The starting design is a helical minibinder of 91 residues, modelled against a sugar epimerase from Bacteroidota. All structures and binding effects described here are computed, so experiments could give different results.

Target sequence: MSKDNLKKKPINSLVGGLAKDARGQIRYVNEFDMSLVKRFYILKNADLSIIRGWRGHKKQQRWFYTLSGSFNIYLVEVDNWITSSRDLSVLKVVSNASDMSLLNVPAGYATAFQALEPDSEILVFADSTIEVGENDDYTWPLNYFNNHKYF

Starting binder: MSMLEELEELIKELEEKMEDPSLSKKEQRLAKSLGNFAAVLIGYLEEYAKKGPEVIKKEVREFLEEQKHEVPPDDYELQKPLVEAFFKSLD

Computed backbone of the complex, before any changes:
């Protein structure tokens, strides 16, 4: 076993579904183990020109589920939580309400959000309380990481 | 002592506080928060030669204004005097 595999926290998705009939629809993600979840919130940017970020958590993981519209979600795996490198790679994930998909972002990531449609909303679950989360909250300016090709 | 050296020394002190079990969890959190902010200021110093002091001051002022709405009030109150010292060092 290589020392380089000591810790690995992959981004992943849980694919949910949609049940639809004459009464309407129910969207669900039945495989989501919510026993870890301590809080949630809903994010809506003021308009399409806004990119909200960078905000990161060393210990907290998050789950994102787009309720309406769509987002670019930009992700950076942070190397050092005090003197973060500026040239870290940026991953872009497109999250659409029509995906019925819950994106899990492990601890150790910074994120930024850009709505792609008017009135887009994204539900965010977190595995820490607000009090614990405030102890684990890091921010950077929008132009901090190697995000030039996106914004 | 240069602003870069002052920021580096501050970060070193804050790294010790972040893990100091004799400090409260709030004190450890504030050390983490201020350390993160100080590191961002070092990033701005690295861009000084390209952008000059007025652009740097503007960008830092905008970031501090974002912080007012994104971090708890105690964190923001620690950031303000550090930004004032940082601006003075660019004069």
């Amino acid at each position: 076993m290589s020392k380089d595999n000591l810790k690995k926290k992959p981004i992943n998705s849980l694919v949910g579904g949609l049940a639809k009939d004459a009464r309407g629809q129910i969207r669900y993600v039945n495989e989501f183990d919510m026993s870890l979840v301590k809080r949630f919130y809903i994010l809506k940017n003021a308009d399409l020109s806004i990119i909200r970020g960078w905000r990161g958590h060393k210990k907290q993981q998050r789950w994102f589920y787009t309720l309406s519209g769509s987002f670019n979600i930009y992700l950076v795996e942070v190397d050092n939580w005090i003197t973060s490198s500026r040239d870290l790679s940026v991953l872009k994930v497109v999250s659409n309400a029509s995906d019925m998909s819950l994106l899990n972002v492990p601890a150790g990531y910074a994120t930024a959000f850009q709505a792609l449609e008017p009135d887009s909303e994204i539900l965010v679950f977190a595995d820490s309380t607000i009090e614990v989360g405030e102890n684990d909250d890091y921010t950077w300016p929008l132009n901090y990481f190697n995000n030039h090709k996106y914004f | 002592m240069s602003m870069l050296e002052e920021l580096e020394e501050l970060i070193k002190e804050l790294e010790e506080k972040m893990e100091d079990p004799s400090l409260s969890k709030k004190e450890q959190r504030l050390a983490k928060s201020l350390g993160n902010f100080a590191a961002v200021l070092i990033g701005y110093l690295e861009e000084y030669a390209k952008k000059g002091p007025e652009v740097i001051k503007k960008e830092v002022r905008e970031f501090l204004e974002e912080q007012k709405h994104e971090v708890p009030p105690d964190d923001y109150e620690l950031q303000k005097p550090l930004v004032e010292a940082f601006f003075k060092s660019l004069d």

The binder's second helix supplies most of the interface. Its Arg29, Lys32 and Asn36 follow the target from Asn135 to Thr139, Ala39 rests on Thr83, Val40 and Tyr44 cover Pro141, and Glu47 pairs with Arg86. From the first helix, Met18 touches target Ile82. From the third, Phe63 lies against target Trp140 and Pro141, Gln67 hydrogen-bonds to Thr139, and Glu70 pairs with Arg52 and Arg55. Each replacement is made in the parent sequence, the best design up to that point, and sits on the binder.

Glu47Lys is predicted to weaken binding. The salt bridge to Arg86, in a target loop, gives way to a positive charge facing another, a likely reason why the complex can no longer be modelled with confidence.

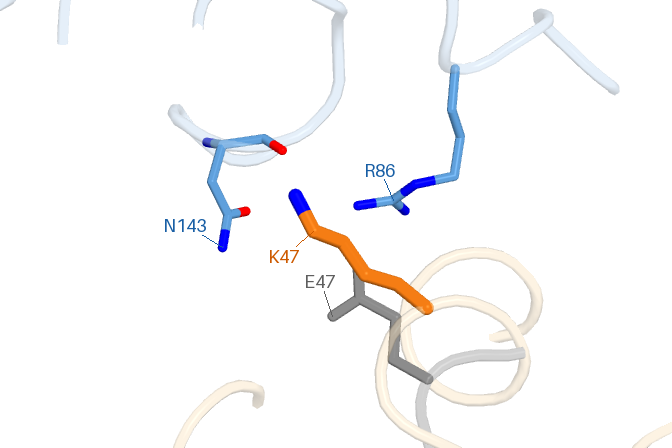
Glu47Lys laid onto the parent's pose near Arg86 and Asn143, with the old side chain in gray, the new one in orange and target residues in blue. These views use one predicted model apiece and draw its polar contacts as dashes; the text counts only contacts that most of the models share.

Gly35Ala gives a predicted gain and enters the parent sequence. Glycine only grazes target Ile82, and alanine makes no consistent contact here, but binder Lys32 now meets target Asn135 and binder Glu59 hydrogen-bonds to target Asn143. The benefit may be indirect, since alanine favors the helical conformation more than glycine does.

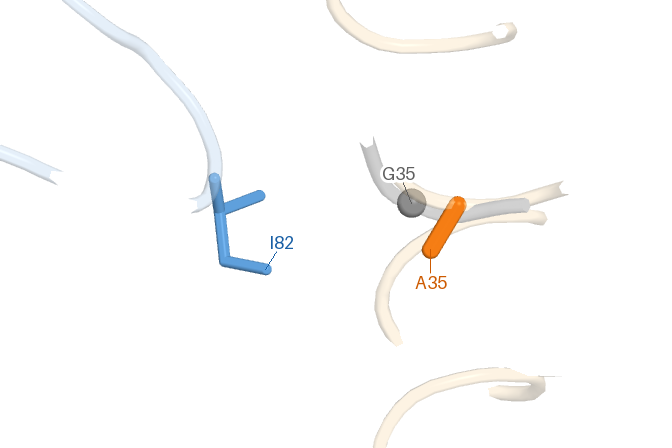
Gly35Ala beside target Ile82.

The Val40Met design is expected to be a much weaker binder. Valine fits against target Trp140 and Pro141, whereas methionine yields no reliable placement of the binder. The longer side chain may not fit the space.

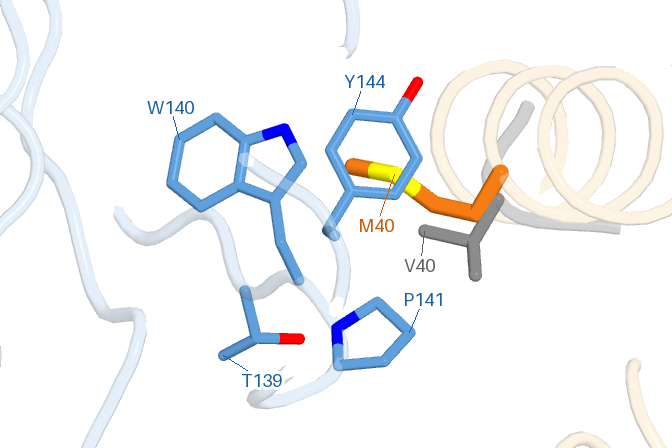
Val40Met with target Thr139, Trp140, Pro141 and Tyr144.

Glu70Thr leaves predicted binding about the same and is not retained. Threonine gives up the salt bridges to target Arg52 and Arg55 and the backbone hydrogen bond to Arg55, and the binder shifts. Binder Arg29 and Lys32 lose packing on target Glu134, Asn135 and Tyr138, while binder Asn36, Val40 and Ile42 gain contacts with Thr139, Tyr144 and Thr83, respectively. These gains may offset the losses.

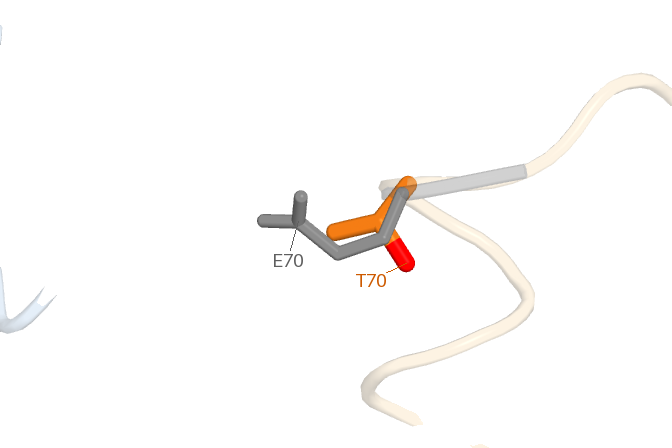
Glu70Thr, with the old binder laid onto the new pose and no target residue near enough to draw.

Val40Thr brings a large predicted loss, with no well-defined pose. Threonine is close to valine in shape but presents a hydroxyl in place of a methyl group to target Trp140 and Pro141. Together with the methionine result, this suggests that the site needs a side chain that is both compact and nonpolar.

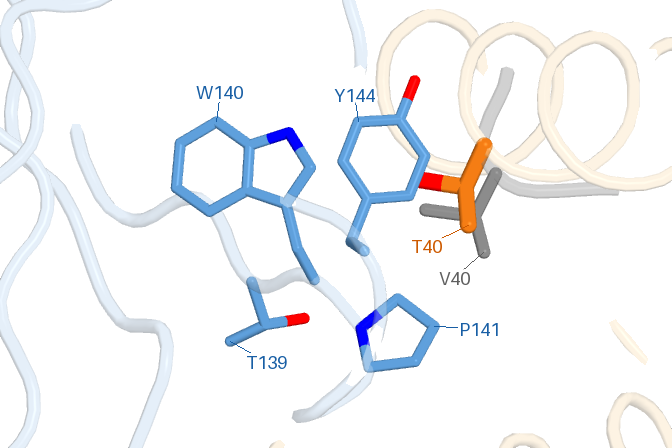
Val40Thr with target Thr139, Trp140, Pro141 and Tyr144.

With Arg29Gln, the design is expected to be a weaker binder. In the parent, arginine lies along Glu134 and Asn135 in a target helix; with glutamine, the binder's position becomes uncertain. The shorter, neutral side chain probably lacks the reach or charge to suit this acidic stretch.

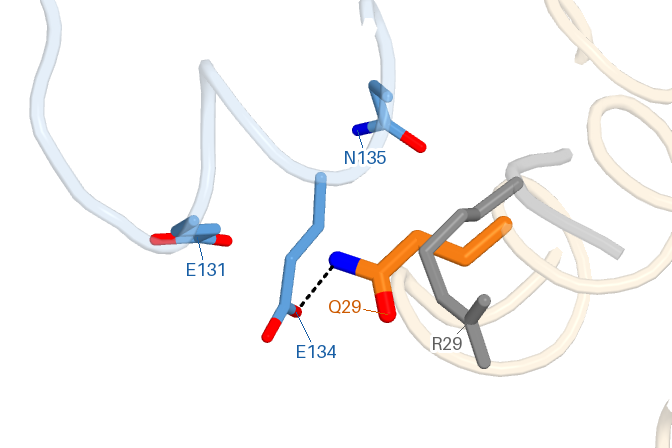
Arg29Gln near target Glu131, Glu134 and Asn135.

Phe63Gln is predicted to weaken binding sharply. It removes the ring that covers target Trp140 and Pro141, and no dependable pose remains. A flexible amide is presumably a poor substitute for that broad nonpolar surface.

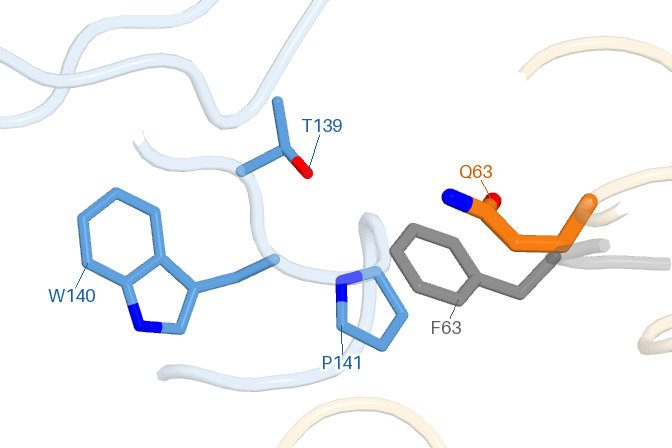
Phe63Gln facing target Thr139, Trp140 and Pro141.

Glu70Tyr produces a predicted loss. The acid that pairs with target Arg52 and Arg55 is gone, and the binding arrangement is left in doubt. Because threonine is tolerated, lost charge alone is an unlikely explanation; the bulky ring may also be hard to accommodate.

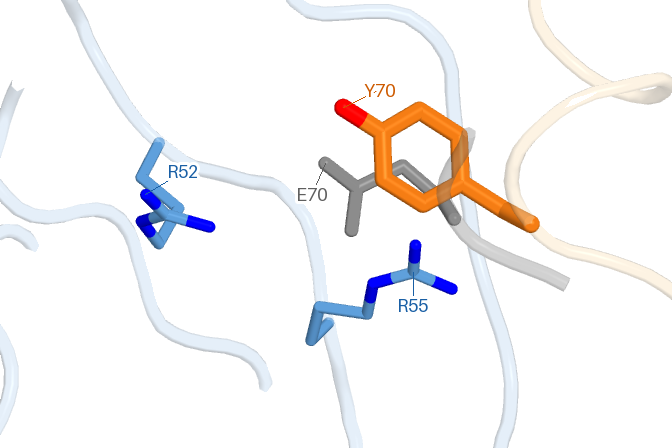
Glu70Tyr near target Arg52 and Arg55.

Phe63Tyr is predicted to strengthen binding greatly and is carried forward. Tyrosine preserves the packing on target Trp140 and Pro141 and adds hydrogen bonds to the Thr139 side chain and the backbone of Thr139 and Trp140. Given the glutamine result, polarity seems to help when it comes on a ring that keeps the packing intact.

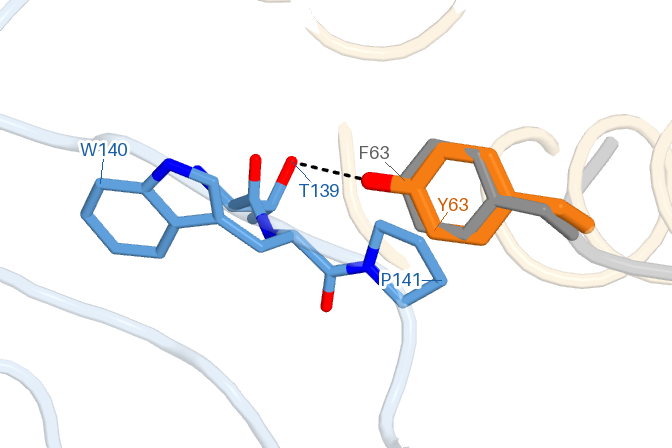
Phe63Tyr facing target Thr139, Trp140 and Pro141.

Glu15Asp causes a large predicted loss. In the current parent, this first-helix glutamate rests against target Ile82, which the shorter aspartate scarcely reaches. Binder Ala39 also loses target Thr83, and binder Glu46 loses its salt bridge to Arg86. The charge is unchanged, so reduced reach or aspartate's lower helix propensity is the likelier cause.

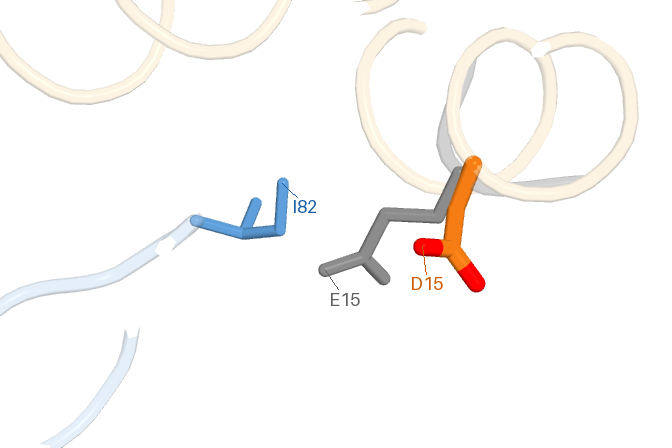
Glu15Asp beside target Ile82.

The Met18Phe design is expected to be a weaker binder. Both side chains contact target Ile82, but with phenylalanine, binder Glu15 loses that residue and binder Lys32 loses both Tyr138 and its hydrogen bond to the Asp137 backbone. The rigid ring may disturb neighboring contacts that flexible methionine allows.

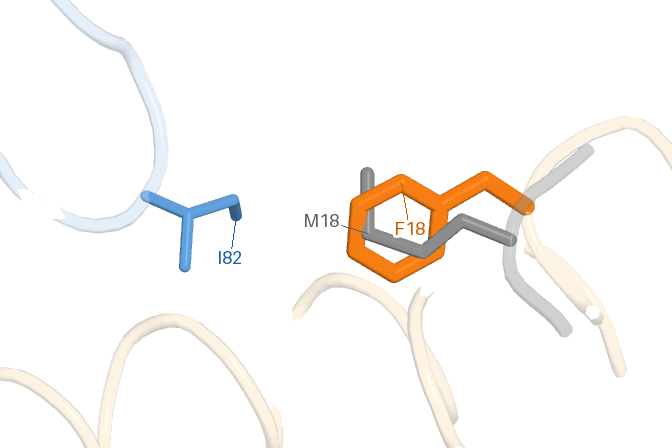
Met18Phe beside target Ile82.

Gly43Phe is expected to make a stronger binder and joins the parent sequence. Where glycine only brushes target Arg86, the ring on the second helix nestles against Arg86, Pro141, Asn143 and Tyr144. Filling this space between target loops apparently outweighs the lost contacts of binder Ala39 with Thr83 and binder Val40 with Trp140.

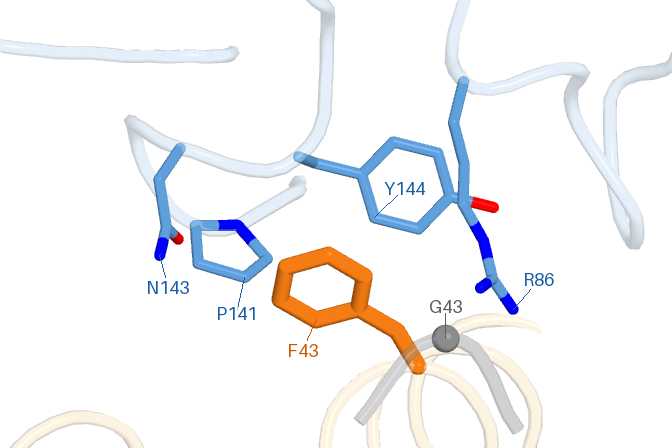
Gly43Phe among target Arg86, Pro141, Asn143 and Tyr144.

Gln67Leu is essentially neutral for predicted binding, so the parent keeps glutamine. A hydrogen bond to Thr139, on a target strand, is exchanged for nonpolar contact with the same residue. Threonine carries both a hydroxyl and a methyl group, which may let it accept either partner.

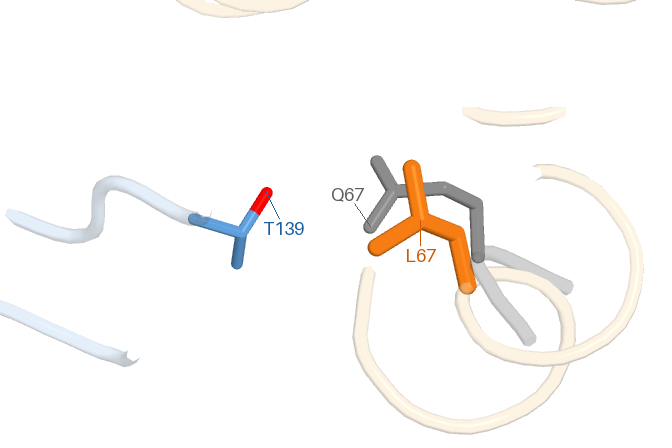
Gln67Leu beside target Thr139.

Tyr48Phe makes little predicted difference and is not adopted. Removing the hydroxyl ends a hydrogen bond to target Asn143 and leaves only a glancing contact, suggesting that this bond contributes little.

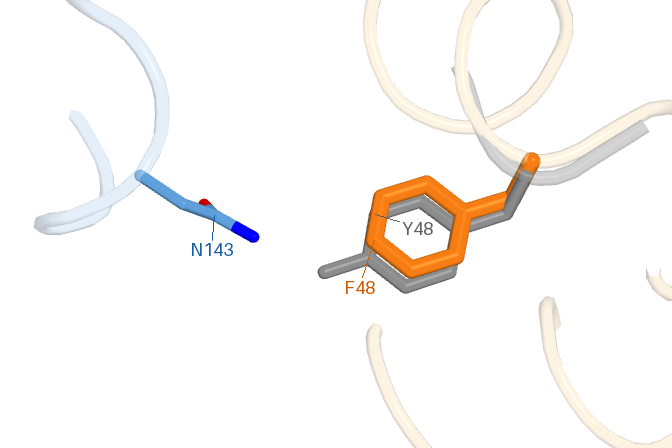
Tyr48Phe beside target Asn143.

Phe43Arg is predicted to weaken binding substantially. Arginine still lies against target Arg86 and Tyr144 and forms hydrogen bonds to Asn146 and the Asn143 backbone. However, it gives up the packing on Pro141 and brings a positive charge close to Arg86, while binder Glu15 loses target Ile82. Repulsion and poorer packing probably outweigh the new bonds.

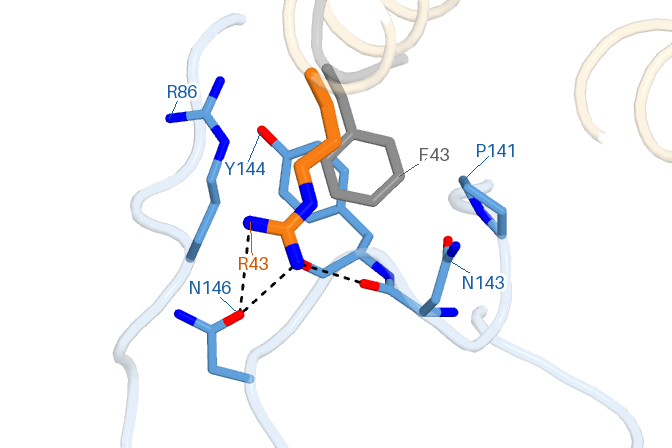
Phe43Arg among target Arg86, Pro141, Asn143, Tyr144 and Asn146.

The best design overall is Gly35Ala/Gly43Phe/Phe63Tyr, which is expected to be a much stronger binder than the starting design. Its interface is modelled with confidence, and in this complex Ala35 and Ala39 both rest on target Ile82.

Final binder: MSMLEELEELIKELEEKMEDPSLSKKEQRLAKSLANFAAVLIFYLEEYAKKGPEVIKKEVREYLEEQKHEVPPDDYELQKPLVEAFFKSLD

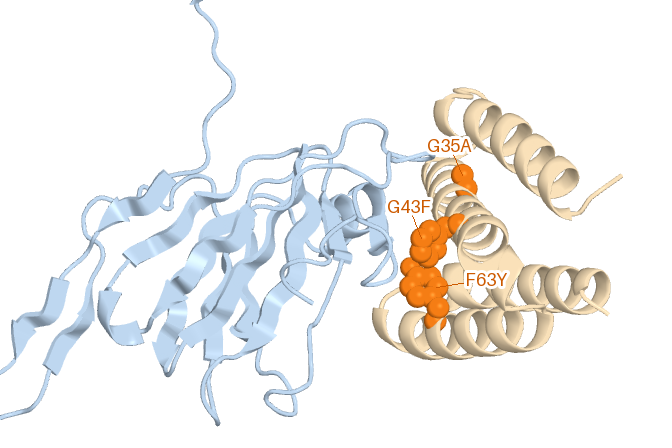
The final complex, with the target in pale blue, the binder in pale orange and the side chains that differ from the start as orange spheres.

The predictions favor a binder that closely covers the target from Thr139 to Tyr144. This calls for compact, nonpolar valine at binder position 40, phenylalanine at 43, and tyrosine at 63, where ring packing combines with hydrogen bonding. Near target Ile82, they favor glutamate at 15, flexible methionine at 18 and alanine over glycine at 35. Charges are best matched to the target, with glutamate at 47 facing Arg86 and arginine at 29 beside Glu134. Positions 48, 67 and 70 allow some variation, although tyrosine at 70 is disfavored. The changes to avoid are positive charge near Arg86, a longer or polar side chain at 40, loss of the ring at 63, a shorter acid at 15 and a bulky ring at 18.